# Editing an antibody Fv against a Terrabacteria antibiotic biosynthesis monooxygenase

The target was an antibiotic biosynthesis monooxygenase from the Terrabacteria group.

Target sequence: MVIEIAVITIVPGQEKDFEVAFEKARAYLAASPGCLSYQLTRCIEHPTRYVLRNEWATLADHTEVFRGSDAYQAYRDLVYPYYGAPPDVLHYHDVG

Starting Fv, numbered sequentially along each chain: VH: EVQLVESGGGLVQPGGSLRLSCAASGLTLSKYYMRWVRQAPGKGLEWVSLIIKDGKTFYADSVKGRFIISRHNSKNILYLQMNSLRAEDTAVYFCARDGKRGYLDVWGQGTAVTVSA VL: DIQLTQSPSFLSASVGDRVTITCRASQGIIYDLAWYQQKPGRAPKLLIYAADKLQSGVPSRFSGSGSGTVFTLTISSLQPEDFATYYCQQYYGLLITFGQGTKLEIK

Predicted complex (target, then binder):
Amino acid sequence: MVIEIAVITIVPGQEKDFEVAFEKARAYLAASPGCLSYQLTRCIEHPTRYVLRNEWATLADHTEVFRGSDAYQAYRDLVYPYYGAPPDVLHYHDVG
Amino acid sequence: EVQLVESGGGLVQPGGSLRLSCAASGLTLSKYYMRWVRQAPGKGLEWVSLIIKDGKTFYADSVKGRFIISRHNSKNILYLQMNSLRAEDTAVYFCARDGKRGYLDVWGQGTAVTVSA
Amino acid sequence: DIQLTQSPSFLSASVGDRVTITCRASQGIIYDLAWYQQKPGRAPKLLIYAADKLQSGVPSRFSGSGSGTVFTLTISSLQPEDFATYYCQQYYGLLITFGQGTKLEIK
């Protein structure tokens, strides 16, 4: 199991529209092979900053299978218009 | 066979306007993301604009507010309307097919635009 | 925006040499990197996509590697027709960017 952390910065004033768009876009994550969970959170201190925490069965399930799919393109089309900067995405192992 | 052919380049004075066309054959433009990329003489490649499948458009900061990408679906033609042209817009302009993921797998031959007094 | 910096900007090599060009991204882009070859007066030609996948019709002497922030293009045995400028391009988001280019000159 691998944890993906995506730090997302949203264009100021578009936060609610992004959250509505993500509600539709999450279906593509949920249907993706190897996606175990997803959670979108909003930073309290910086309201334009979000973290998407996804759990994947393997790294390749995210980086190759999902990101190489038509589902990813549909996901990106829905949410990317709201991004104020490219997301910062890293992958982690659980260390306890 | 997939082909993209640009036209409409030429010489134009600063502040002028020009419309580039990109005729597509062997592909349906509305099924792909389509992009304009330019290259100033002796310089590197610079992305200019994008139209995605649903018709939303995106622009490089250097052209935002002056350039308009569009397409005519039944004619299968991509356009770039260039307004308020500046000397720094002088370049060869390419239309390109964005594959499904963002790399550009089909390119036109380019059309030259020169902006000078 | 994601900046791509290529090194070297200029490279001179002999036929038969192994050459390597590096592309460094200002942030992680996973595998969303392509390489292009451009000959003078011509449109760019896609060589590599997804960091290491060879485009159909491209000679096997071309290969790519890397992930995250550092990527390389390798030509295993340089041929005279490989004289060109090479560009990396990220497609991590919808707003793509290119490296500044590497001009490869054949001795």

All structures and binding outcomes described here are computational predictions, and none has been measured.

## VH Y33L with VL Q27D and L95I

The first variant made three edits to the starting design, which was the initial template, meaning the best design so far. VH Y33, in CDR-H1, lay against target Q73 and D77 and hydrogen-bonded to D77. VL Q27, in CDR-L1, bonded to the backbone of target P87, while VL L95, in CDR-L3, had no consistent contact.

The variant scored far below the template and could not be placed reliably on the target. Leucine lacks the tyrosine hydroxyl and aspartate lacks the glutamine's hydrogen-bond donor, so two polar links may have been lost at once.

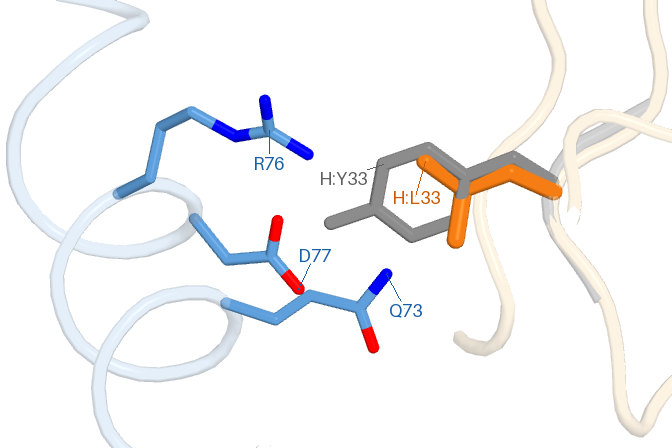
VH Y33L, laid onto the template's pose near target Q73, R76 and D77, with the old side chain gray, the new one orange and target residues blue. In every panel, a dashed line is a polar contact in that particular model; the text follows the consensus of the predictions, so the two can differ.

## VH G99S and R101H with VL Q27Y

In CDR-H3, VH G99 had no lasting contact, whereas VH R101 bonded to the backbone of target G68 and S69 and formed a salt bridge with D70. VL Q27 supplied the bond to target P87.

Predicted affinity fell sharply, and no dependable binding arrangement emerged. Lost glycine flexibility, lost charge or the bulky tyrosine could each have contributed, but their effects could not be separated.

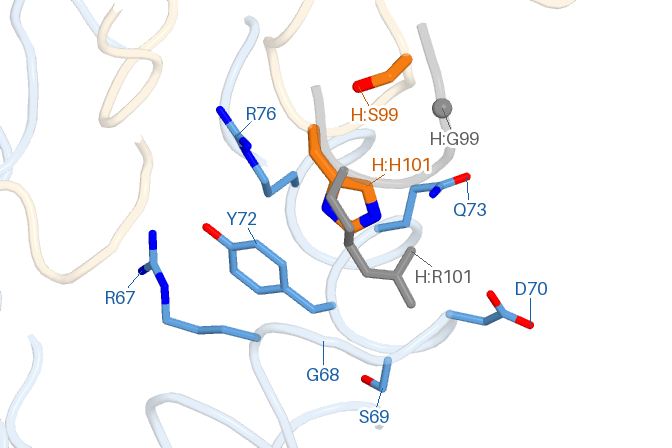
VH R101H and G99S beside target R67 to D70, Y72, Q73 and R76.

## VH R101S

This edit replaced only the arginine that reached target G68, S69 and D70, substituting a small, neutral serine.

The variant scored about level with the template, which was retained. The arginine's contacts disappeared, the serine's backbone bonded to target R76, and VH R35 came near the like charge of R76. These changes may have balanced, or the D70 salt bridge may have been worth little.

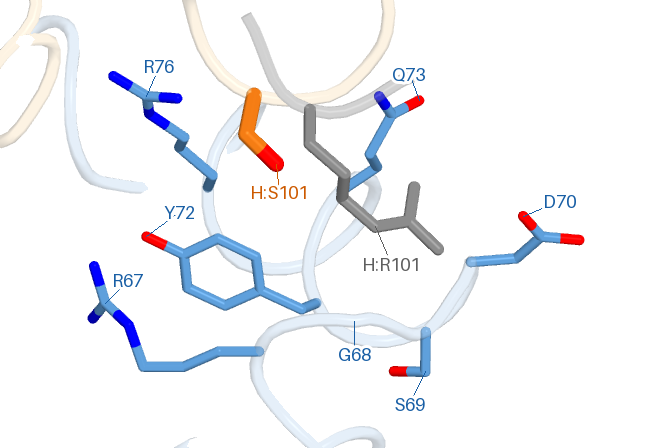
VH R101S with target R67 to D70, Y72, Q73 and R76.

## VH G99L with VL Y31F and L95I

Of the three residues edited, only VL Y31 in CDR-L1 consistently touched the target, at T63.

The variant fell far below the template, and its position on the target was uncertain. Phenylalanine keeps the ring and isoleucine resembles leucine, so a distortion of CDR-H3 by VH G99L was plausible, although no variant isolated that edit.

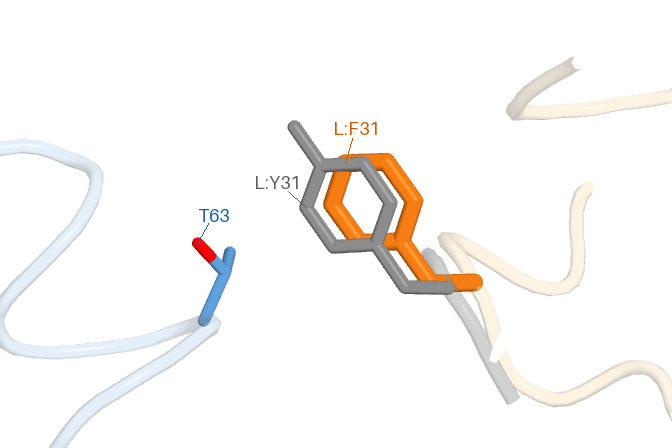
VL Y31F next to target T63.

## VH Y33N

Asparagine replaced the tyrosine that rested against target Q73 and D77 and hydrogen-bonded to the latter.

Predicted affinity dropped steeply, leaving no trustworthy model of the complex. Asparagine can form hydrogen bonds but has neither the reach nor the broad face of tyrosine. The site probably needed both, a reading consistent with the earlier variant containing VH Y33L.

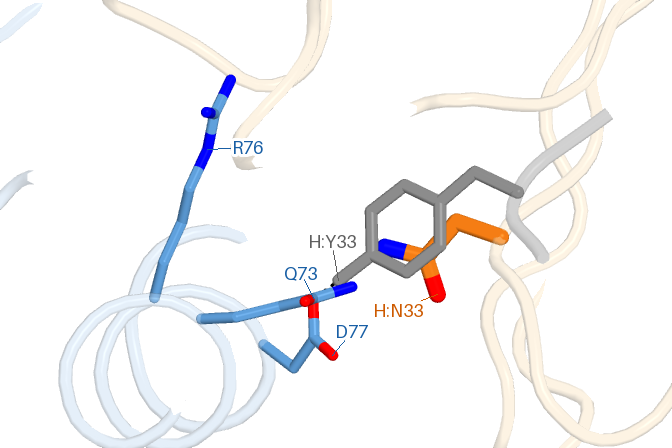
VH Y33N facing target Q73, R76 and D77.

## VL Q27I, G93V and L94E

Besides VL Q27, with its bond to target P87, this variant altered two CDR-L3 residues. VL G93 only grazed target R76 and Y80, while VL L94 sat against both.

It scored far below the template, with no well-defined binding mode. Isoleucine could not preserve the side-chain hydrogen bond, valine may have crowded the loop, and glutamate put a charge where a nonpolar contact had been. Any of these might have accounted for the loss.

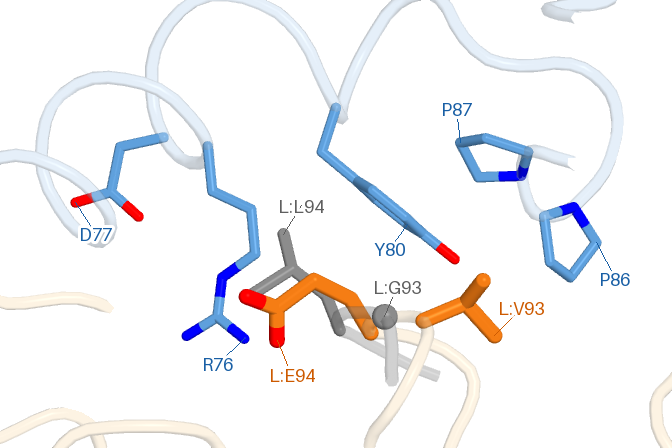
VL L94E and G93V, laid onto the template's pose, with target R76, D77, Y80, P86 and P87.

## VL Y92I

VL Y92, in CDR-L3, touched target R67, P87 and V89 and hydrogen-bonded to the P87 backbone. The edit exchanged it for a smaller, branched hydrophobic residue.

Predicted affinity rose greatly, and this variant became the template. VL I92 kept the contacts with target P87 and V89 but gave up R67 and the hydrogen bond. A compact aliphatic group probably suited the proline and valine surface better, and may have let neighbouring loops settle differently, since several of their contacts also shifted.

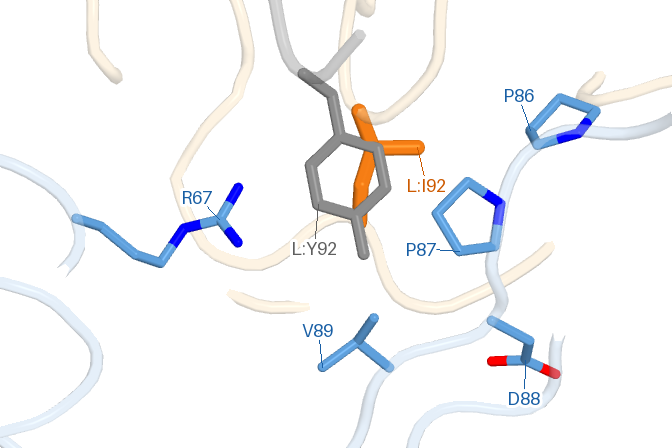
VL Y92I among target R67 and P86 to V89.

## VL L94V

In the new template, VL L94 leaned on target Y80. Valine shortened this side chain by one carbon and moved its branch next to the backbone.

The variant scored far below the template. Valine still touched Y80, so the contacts alone did not explain the fall. Leucine's greater reach may have covered the aromatic ring more fully.

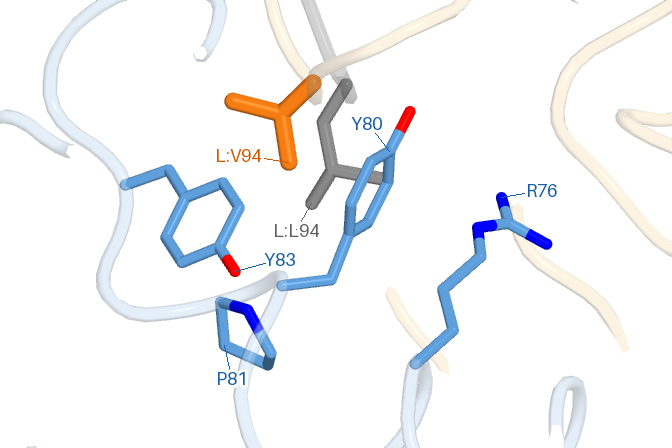
VL L94V near target R76, Y80, P81 and Y83.

## VH R101S with VL I30G and Y31H

VH R101 now bonded to the backbone of target R67 and, through its own backbone, to R76. In CDR-L1, VL I30 touched target T63, R67, V89 and H91, and VL Y31 touched T63.

The variant scored above the template, and all three edits were carried forward. VH S101 preserved both hydrogen bonds and VL H31 still met T63, while VL G30 traded side-chain packing for a backbone-to-backbone bond with target V89. Elsewhere, target R76 gained a contact with VH Y33 and a salt bridge with VH D98, and VL Q27 added a bond to the target P86 backbone. Glycine may have let CDR-L1 approach the target strand more closely, although the gain could not be assigned to one edit.

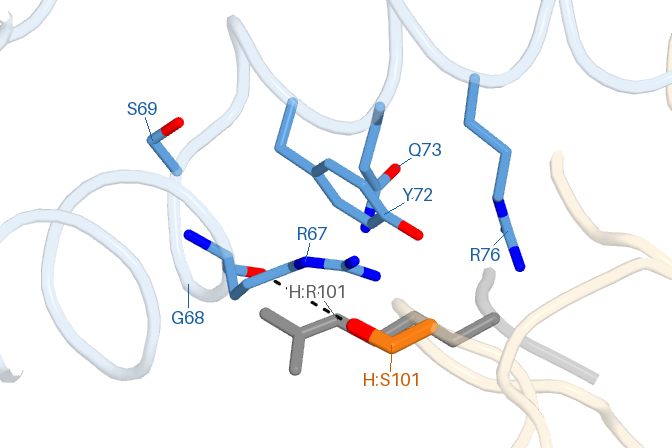
VH R101S alongside target R67 to S69, Y72, Q73 and R76.

## VL L94T

The leucine resting on target Y80 was changed to threonine, which is shaped like valine but carries a hydroxyl.

A large fall in predicted affinity followed, although the Y80 contact persisted. Together with the valine result, this suggested that short side chains branching near the backbone fitted poorly here, whether polar or not.

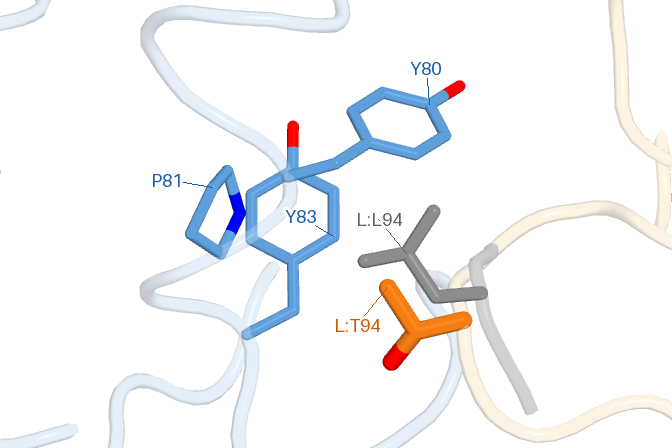
VL L94T with target Y80, P81 and Y83.

## VH S101D

This edit placed a negative charge at VH S101, which had been hydrogen-bonded to target R67 and R76.

The variant scored far below the template. Aspartate kept the backbone bond to target R76, touched Y72 and replaced the bond to the R67 backbone with a salt bridge, while VL K53 lost its packing against target E64. The new ion pair may not have repaid the cost of stripping water from a carboxylate, particularly with VH D98 in the same loop.

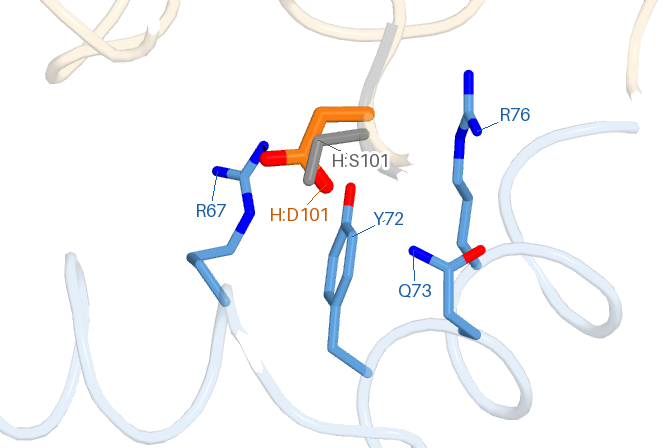
VH S101D amid target R67, Y72, Q73 and R76.

## VH F58S

VH F58, in CDR-H2, laid its ring against target P81. Serine removed that ring.

Predicted affinity was essentially unchanged, and the template kept its phenylalanine. Serine made no persistent contact, which implied that packing against P81 contributed little.

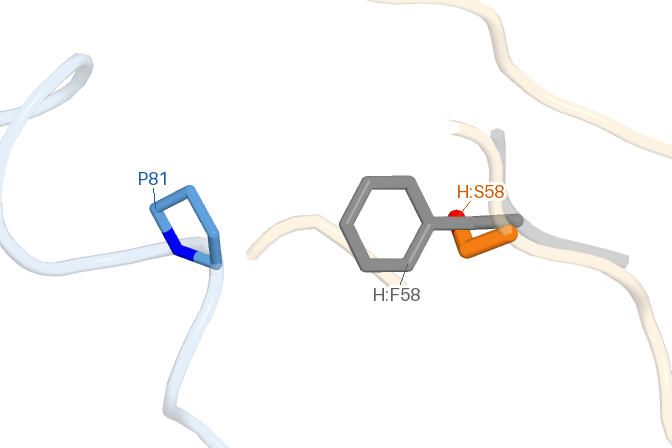
VH F58S opposite target P81.

## VL Q27F

VL Q27 by now bonded to the backbone of target P86 and P87 and lay against D88. Phenylalanine replaced its amide with a nonpolar ring.

Predicted affinity fell heavily, and the complex could no longer be modelled with confidence. The amide's hydrogen bonds were probably an important anchor. The variants carrying aspartate, tyrosine or isoleucine here agreed with this, though each included other edits.

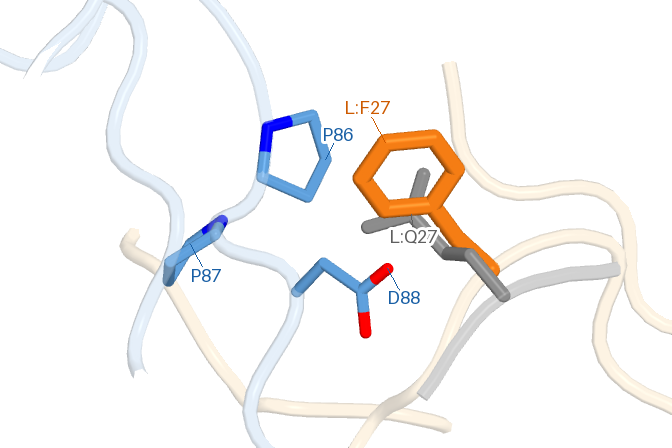
VL Q27F beside target P86, P87 and D88.

## VL L95F

VL L95, initially without a regular partner, touched target P86 in the current template. The edit enlarged it to phenylalanine.

This variant scored above the template and replaced it. The ring only brushed target Y83 and P86, while VH S101 gained a contact with target Y72. Such light contacts did not readily explain the rise, and the ring may instead have acted indirectly by adjusting how the loops sat together.

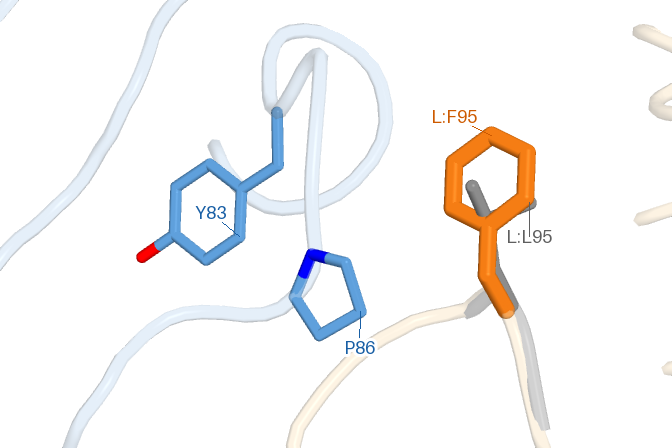
VL L95F near target Y83 and P86.

## VL F95I

The phenylalanine that skimmed target Y83 and P86 was exchanged for isoleucine.

The variant scored below the template, so phenylalanine stayed. Isoleucine retained only a faint contact with P86. Since leucine had also scored below phenylalanine, the ring's size or flatness seemed more useful than hydrophobicity alone.

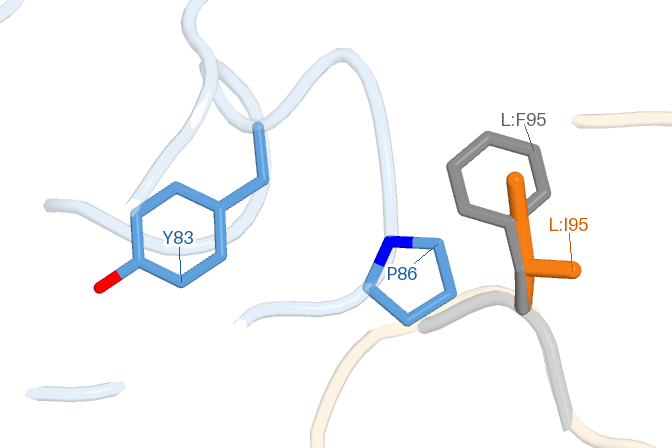
VL F95I with target Y83 and P86.

## VH R101S with VL I30G, Y31H, Y92I and L95F

The best design overall combined these five edits. It scored far above the starting Fv, and its interface was predicted with confidence.

Final sequence: VH: EVQLVESGGGLVQPGGSLRLSCAASGLTLSKYYMRWVRQAPGKGLEWVSLIIKDGKTFYADSVKGRFIISRHNSKNILYLQMNSLRAEDTAVYFCARDGKSGYLDVWGQGTAVTVSA VL: DIQLTQSPSFLSASVGDRVTITCRASQGIGHDLAWYQQKPGRAPKLLIYAADKLQSGVPSRFSGSGSGTVFTLTISSLQPEDFATYYCQQYIGLFITFGQGTKLEIK

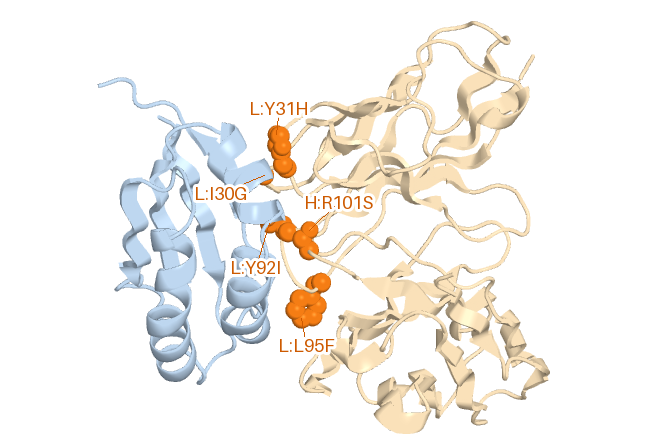
The whole final complex, with the target pale blue, the binder pale orange and side chains differing from the start as orange spheres.

The predictions favored a binder that fitted closely along target P86 to V89. There they preferred a hydrogen-bonding glutamine at VL 27 and a compact hydrophobic isoleucine at VL 92, with the backbone of VL G28 to G30 bonding to target V89. Glycine at VL 30 suited this arrangement, although it was tested only in combination. Nearby, they favored leucine at VL 94 against target Y80 and an aromatic ring at VL 95.

On the target's helical surface, the predictions favored tyrosine at VH 33, against R76 and D77. Modelled salt bridges joined VH D98 to target R76, VH K53 to D77, VL D32 to R67 and VL K53 to E64, though none of these binder residues was edited. VH 101 accepted serine or arginine, and VH 58 tolerated the loss of its ring.

The edits to avoid, on these predictions, were those that shortened VH Y33 or VL L94, removed the amide of VL Q27, or put aspartate at VH 101, where even a new salt bridge came with a large loss of predicted affinity.